# Tuning a minibinder against a Kribbella acetyltransferase

The starting design is a helical, 67-residue minibinder that sits across strands and neighbouring loops of its target, a putative GNAT family acetyltransferase from Kribbella.

Target sequence: MSSEGQAAAAEDLIDNTGQGRFELCRDGELVGWLYYTHLRPNRYALQHTEVESSHQHQGVAGAMVRRVLDEIRSREGTITAICPFVVDYLSRTTTYADLIDGRHPGYSNRAAAESAARAKAGG

Starting binder: MSEEELEERLFEAIAHASQEVRMEFLRRLREKIGAKDDNYEALSKHFSVKELAAIFEEVLAEARARQ

Predicted structure:
């Protein structure tokens, strides 16, 4: 009984290495996904977060980021915070500060991450 | 510049690249060695840092030309 059953009703995190994304499933349904690039030495650039449209505003992104960060910690990896949601998540807690890559930390504030994300999309 | 510096710069560029560029980069690496589903970490072991950088720059240039 590794996860508390009351808090994790059929929630699974799947690592889709072929597409470079973690996938969060609830009751067998894909509800969110987080694109990453896994680089040397054991670095994870966390680049873009999406939530299935009918599951927005239900805490999916936050639950997914927590599970992803726990998984990367268990792999003894580091993170580079690119995605605005991940940057924001990290700004609200110190629990994962030790995972931030020393050479490539990514963005330190959400506004910078959002500005960069808009530049890529509007490019 | 040293190979280590080039690799760190390449990391930064990949980390900040668009999804279109990253997916094409991976597709191209897989194609060159006949791999199917390997991630970048596994694929990169088959290439020098200079080769990776050159391939990445080609993908970037092509993406910019399509705009």
């Amino acid at each position: 009984m590794s996860s508390e059953g009351q808090a994790a009703a059929a929630e699974d995190l799947i690592d889709n290495t072929g597409q470079g994304r973690f996938e969060l499933c609830r009751d067998g349904e894909l509800v969110g996904w987080l694109y990453y690039t896994h680089l040397r030495p054991n670095r994870y650039a966390l680049q873009h977060t999406e939530v299935e449209s009918s599951h927005q505003h239900q805490g999916v992104a936050g639950a997914m980021v927590r599970r992803v960060l726990d998984e990367i910690r268990s792999r003894e990896g580091t993170i580079t915070a690119i995605c605005p949601f991940v940057v924001d998540y990290l700004s609200r807690t110190t629990t994962y500060a030790d995972l931030i890559d020393g050479r490539h930390p990514g963005y330190s504030n959400r506004a910078a991450a959002e500005s960069a994300a808009r530049a890529k999309a509007g490019g | 510049m040293s190979e280590e510096e080039l690799e760190e710069r390449l990391f930064e560029a990949i980390a900040h690249a668009s999804q279109e560029v990253r997916m094409e980069f991976l597709r191209r690496l897989r194609e060159k060695i006949g791999a199917k589903d390997d991630n970048y970490e596994a694929l990169s072991k088959h290439f020098s840092v200079k080769e990776l950088a050159a391939i990445f720059e080609e993908v970037l240039a092509e993406a910019r030309a399509r705009q």

The binder's first helix supplies most of the interface. Its E7 and E8 form salt bridges with target R40 and R43, its F11 and I14 cover target L39, and its H16 rests against target I82 and Y107. From the third helix, Y40 reaches target T37 and L39.

All structures and binding effects here are computational predictions, not measurements. Each design mutates the baseline, meaning the best design so far.

## 1. E8Q and A15M

Judged against the starting design, E8Q with A15M gives far weaker predicted binding. In the first helix, E8 pairs with target R43, and A15's backbone hydrogen-bonds to target Q47. Glutamine removes a charge and methionine adds bulk, but the variant cannot be placed reliably, so the cause is uncertain.

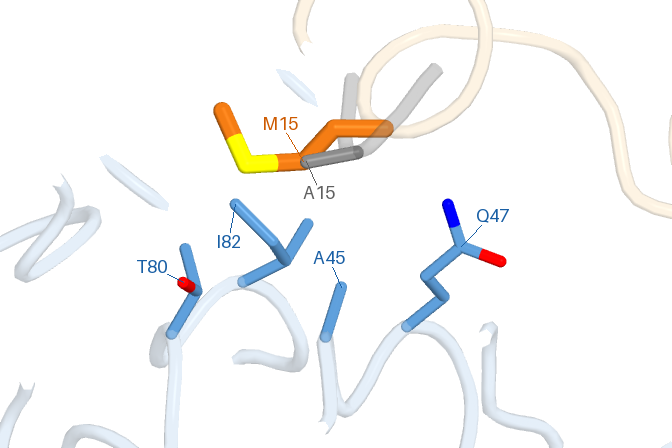
A15M near target A45, Q47, T80 and I82, with the old side chain gray, the new one orange and target residues blue. Each close-up shows one of several predicted models, with close polar atoms joined by dashes; only those that persist from model to model count as bonds in the text.

## 2. E12I and N39D

The E12I and N39D variant's predicted affinity is higher than the baseline's. I12 still leans on target H104 but loses glutamate's hydrogen bond. In a binder loop, N39 only grazes target T17, whereas D39 packs against target H38 and hydrogen-bonds to it. Nearby, binder D37 gains a backbone bond to target T17. A better-anchored loop may explain the gain, though neither mutation is tested alone. Both carry forward.

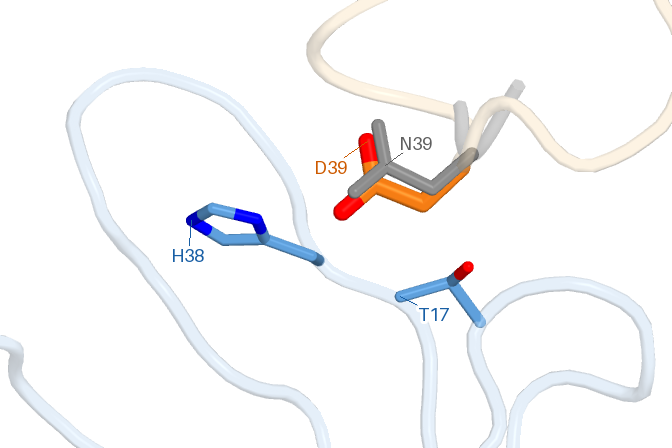
N39D beside target T17 and H38.

## 3. E8R and K45Y

With E8R and K45Y, the binder is expected to bind much less tightly. E8R puts a positive charge where glutamate pairs with target R43, while K45, in the third helix, only brushes target R40. Repulsion is plausible, but there is no trustworthy pose to check it against.

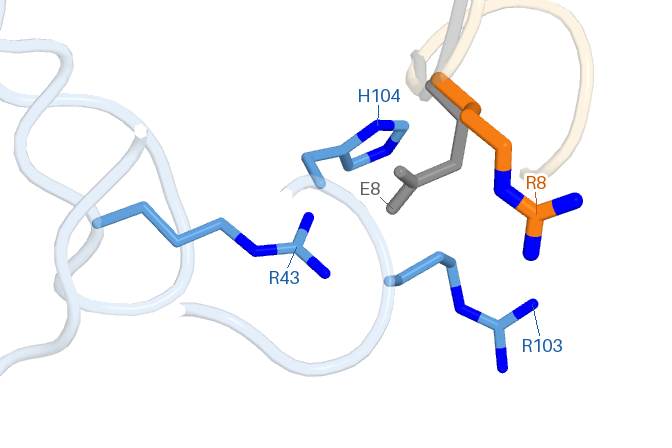
E8R overlaid on the earlier pose, with target R43, R103 and H104.

## 4. E8D and I14M

The binder takes on E8D and I14M, and predicted binding falls sharply. The shorter D8 swaps its salt bridge from target R43 to R103. M14 keeps target L39 and gains a backbone bond to Q47, but both it and binder Y40 lose target T37. Flexible methionine may fill this patch less well than branched isoleucine.

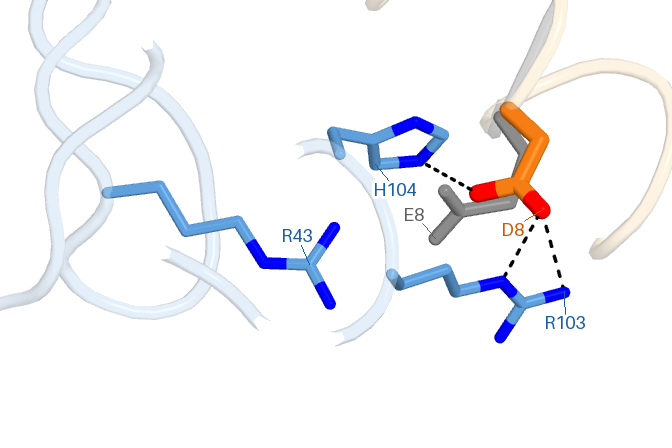
E8D among target R43, R103 and H104.

## 5. R30S and Y40D

For R30S with Y40D, the computed change in binding is a large decrease. Serine drops the hydrogen bonds that R30 makes from the second helix to the backbone of target T17 and G18. Aspartate gives up the Y40 ring's packing against target T37 and L39. The binder shifts, perhaps because two anchors go at once.

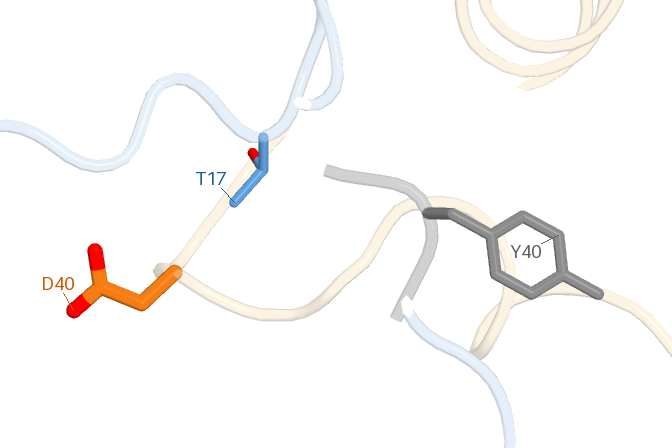
Y40D near target T17, with the old binder overlaid on the new pose.

## 6. A15G and Q19E

Applied together, A15G and Q19E are predicted to be very detrimental. In the baseline, A15's backbone bonds to target Q47, and binder Q19 lies against target Y35. Glycine may loosen the first helix, and a charge may suit the aromatic neighbour poorly, but no dependable pose emerges to support either idea.

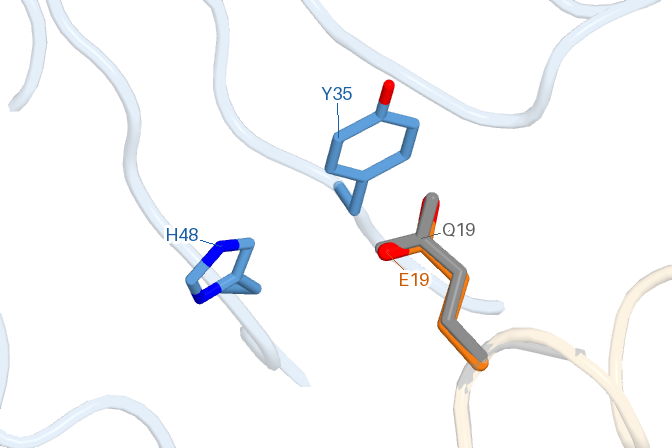
Q19E overlaid on the earlier pose, with target Y35 and H48.

## 7. E7G and A17D

Compared with the baseline, E7G with A17D greatly diminishes modelled binding. Glycine removes the acid that pairs with target R40, while aspartate enters a loop position that scarcely reaches target K120. The missing salt bridge is a suspect, although how this variant sits is unresolved.

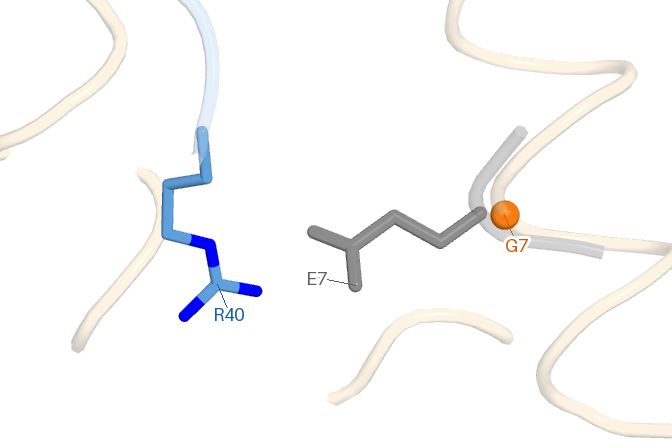
E7G overlaid on the earlier pose, with target R40.

## 8. I12E and Y40F

Predicted affinity with I12E and Y40F is higher than the baseline's. The restored E12 hydrogen-bonds to target H104 and forms a salt bridge with target R43. F40 keeps tyrosine's packing against target T37 and L39, suggesting that this patch has no need for the hydroxyl. Either mutation could be responsible, and both enter the baseline.

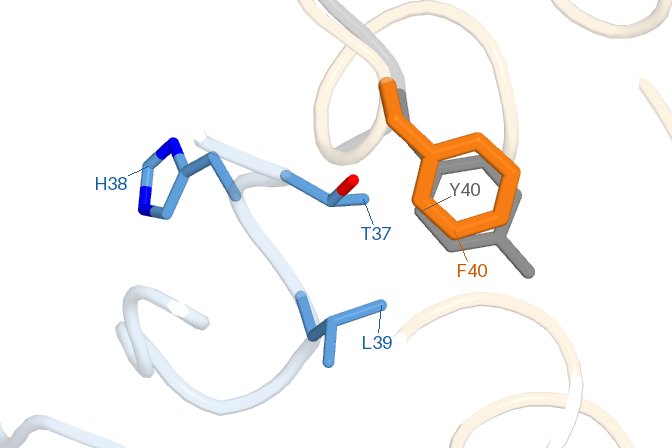
Y40F against target T37, H38 and L39.

## 9. E12K and S44D

With E12K and S44D, binding is expected to be far weaker. K12 loses glutamate's hold on target R43 and H104, as might be expected of a positive charge near arginine. In the third helix, D44 replaces serine's hydrogen bond to target R40 with a salt bridge, which looks attractive but does not rescue the pair.

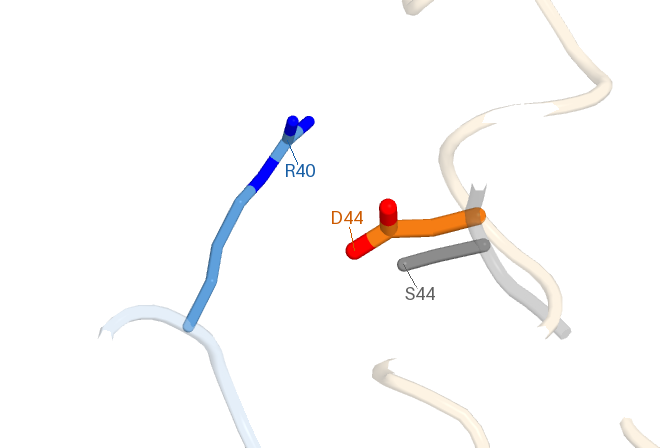
S44D beside target R40.

## 10. F40W and E41L

F40W and E41L alter the third helix, and a large predicted impairment follows. Tryptophan keeps the ring's contacts and adds target H38. Leucine touches target H38 and R40, but E41's backbone-to-backbone bond with H38 disappears. Binder R30 and D37 also lose their bonds to target T17, so the new side chains may unsettle neighbouring contacts.

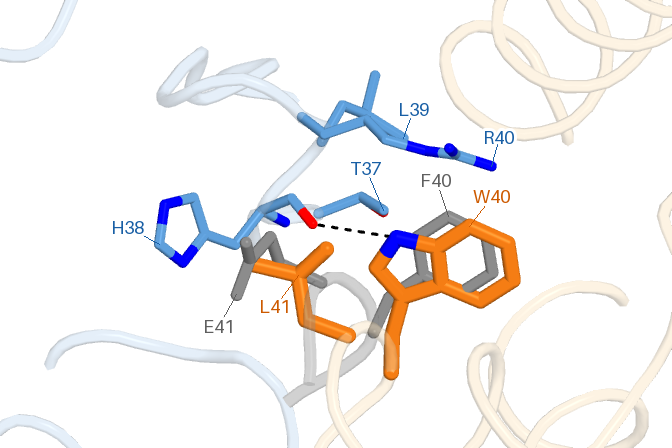
F40W and E41L along target T37, H38, L39 and R40.

## 11. E7K and S44A

The computed effect of E7K with S44A is a steep drop in binding. E7 and S44 hold target R40 from different helices, through a salt bridge and a hydrogen bond. Neither replacement keeps a steady target contact, which suggests that this arginine needs its polar partners.

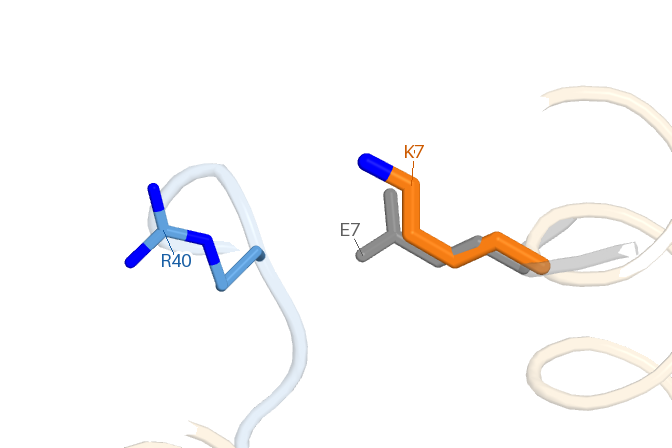
E7K near target R40.

## 12. E7S and S18N

E7S and S18N are predicted to harm binding severely. In the loop after the first helix, N18 rests against target K120, which serine hardly reaches. S7, however, loses the salt bridge to target R40, and binder F11 loses its packing there too. The added loop contact seems a poor exchange.

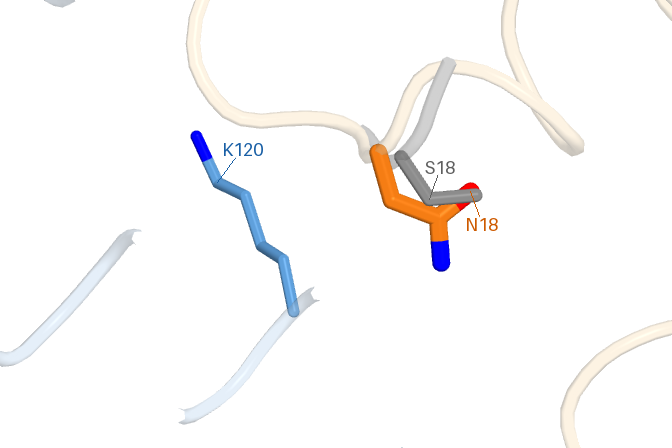
S18N beside target K120.

## 13. R30Q and E41D

Against the baseline, R30Q with E41D reduces predicted binding. Q30 still bonds to the backbone of target G18 but no longer to T17. D41 preserves the contacts with target H38 and adds a bond to the backbone of target R40. Losing arginine's reach is the likelier cost.

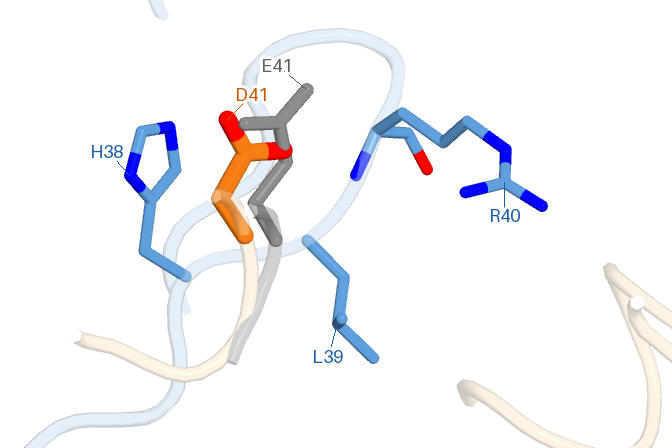
E41D alongside target H38, L39 and R40.

## 14. F40Y and S44A

The F40Y and S44A variant's modelled affinity is far below the baseline's. Y40 touches target L39 but loses T37, and alanine cannot make serine's hydrogen bond to target R40. Tyrosine serves in earlier baselines, which casts suspicion on S44A without isolating it.

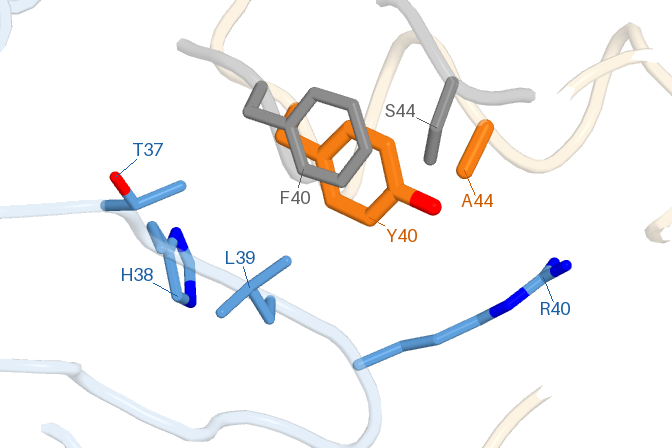
F40Y and S44A with target T37, H38, L39 and R40.

## 15. E12K and V49A

With E12K and V49A, the binder is expected to hold less tightly. Lysine again forfeits the salt bridge to target R43 and only skims H104. In the fourth helix, A49 loses valine's marginal contact with target R40, so the charge reversal probably matters more.

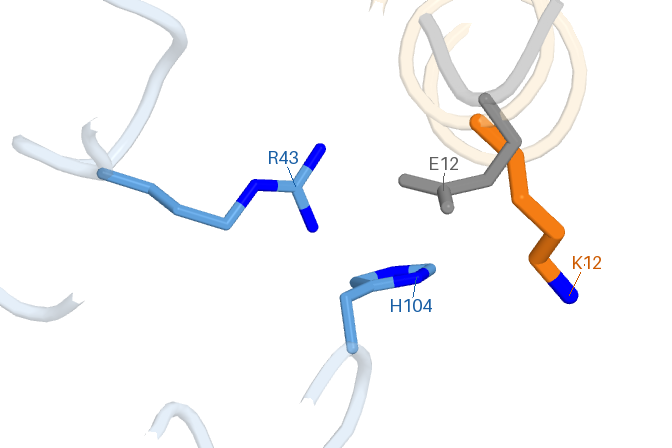
E12K near target R43 and H104.

## 16. E12S and F40V

E12S and F40V shrink two side chains, and predicted binding suffers greatly. Serine lets go of target R43 and H104, and binder E8 loses its own hydrogen bond to that histidine. Valine still meets target T37 and L39, though it may cover them less fully than a ring.

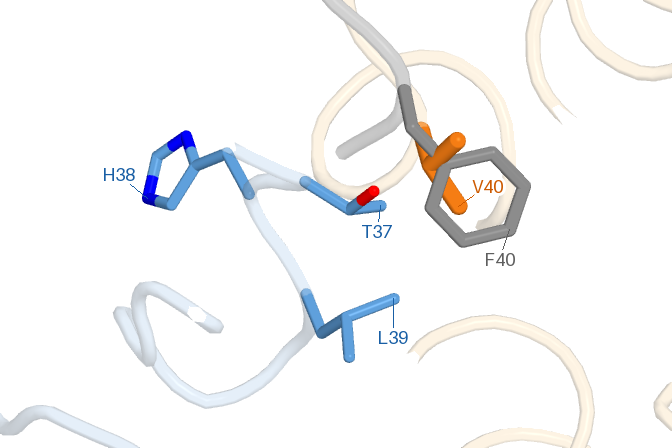
F40V against target T37, H38 and L39.

## What this target wants

Design 8 is the best overall, with far better predicted binding than the start. Because position 12 returns to glutamate, it differs from the start only by N39D and Y40F.

Final binder: MSEEELEERLFEAIAHASQEVRMEFLRRLREKIGAKDDDFEALSKHFSVKELAAIFEEVLAEARARQ

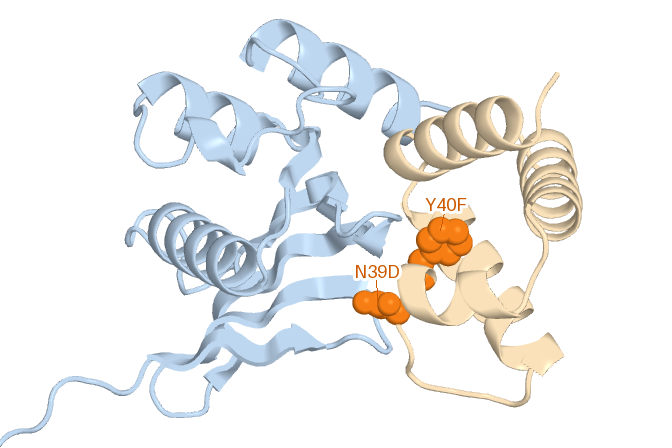
The final complex, with the target pale blue, the binder pale orange and the N39D and Y40F side chains as orange spheres.

The predictions favor an acidic face on the first helix, with glutamates at binder positions 7, 8 and 12 meeting target R40, R103, R43 and H104. Beside it, they favor hydrophobic cover for the target strand, with binder F11 over L39 and binder F40 over T37 and L39. Binder H16 adds packing against target I82 and Y107, though it is never varied.

Around this core, the preferred design has well-placed hydrogen bonds: a long arginine at 30 for the backbone of target T17 and G18, aspartate at 39 and the backbone of E41 for target H38, and serine at 44 for target R40.

Since mutations come in pairs, individual blame remains an inference. Still, the predictions argue against removing or reversing the charges at 7 and 8, putting lysine at 12, shortening R30, replacing S44, or making position 40 charged, small or oversized. An extra contact deserves caution when it comes at the cost of existing ones.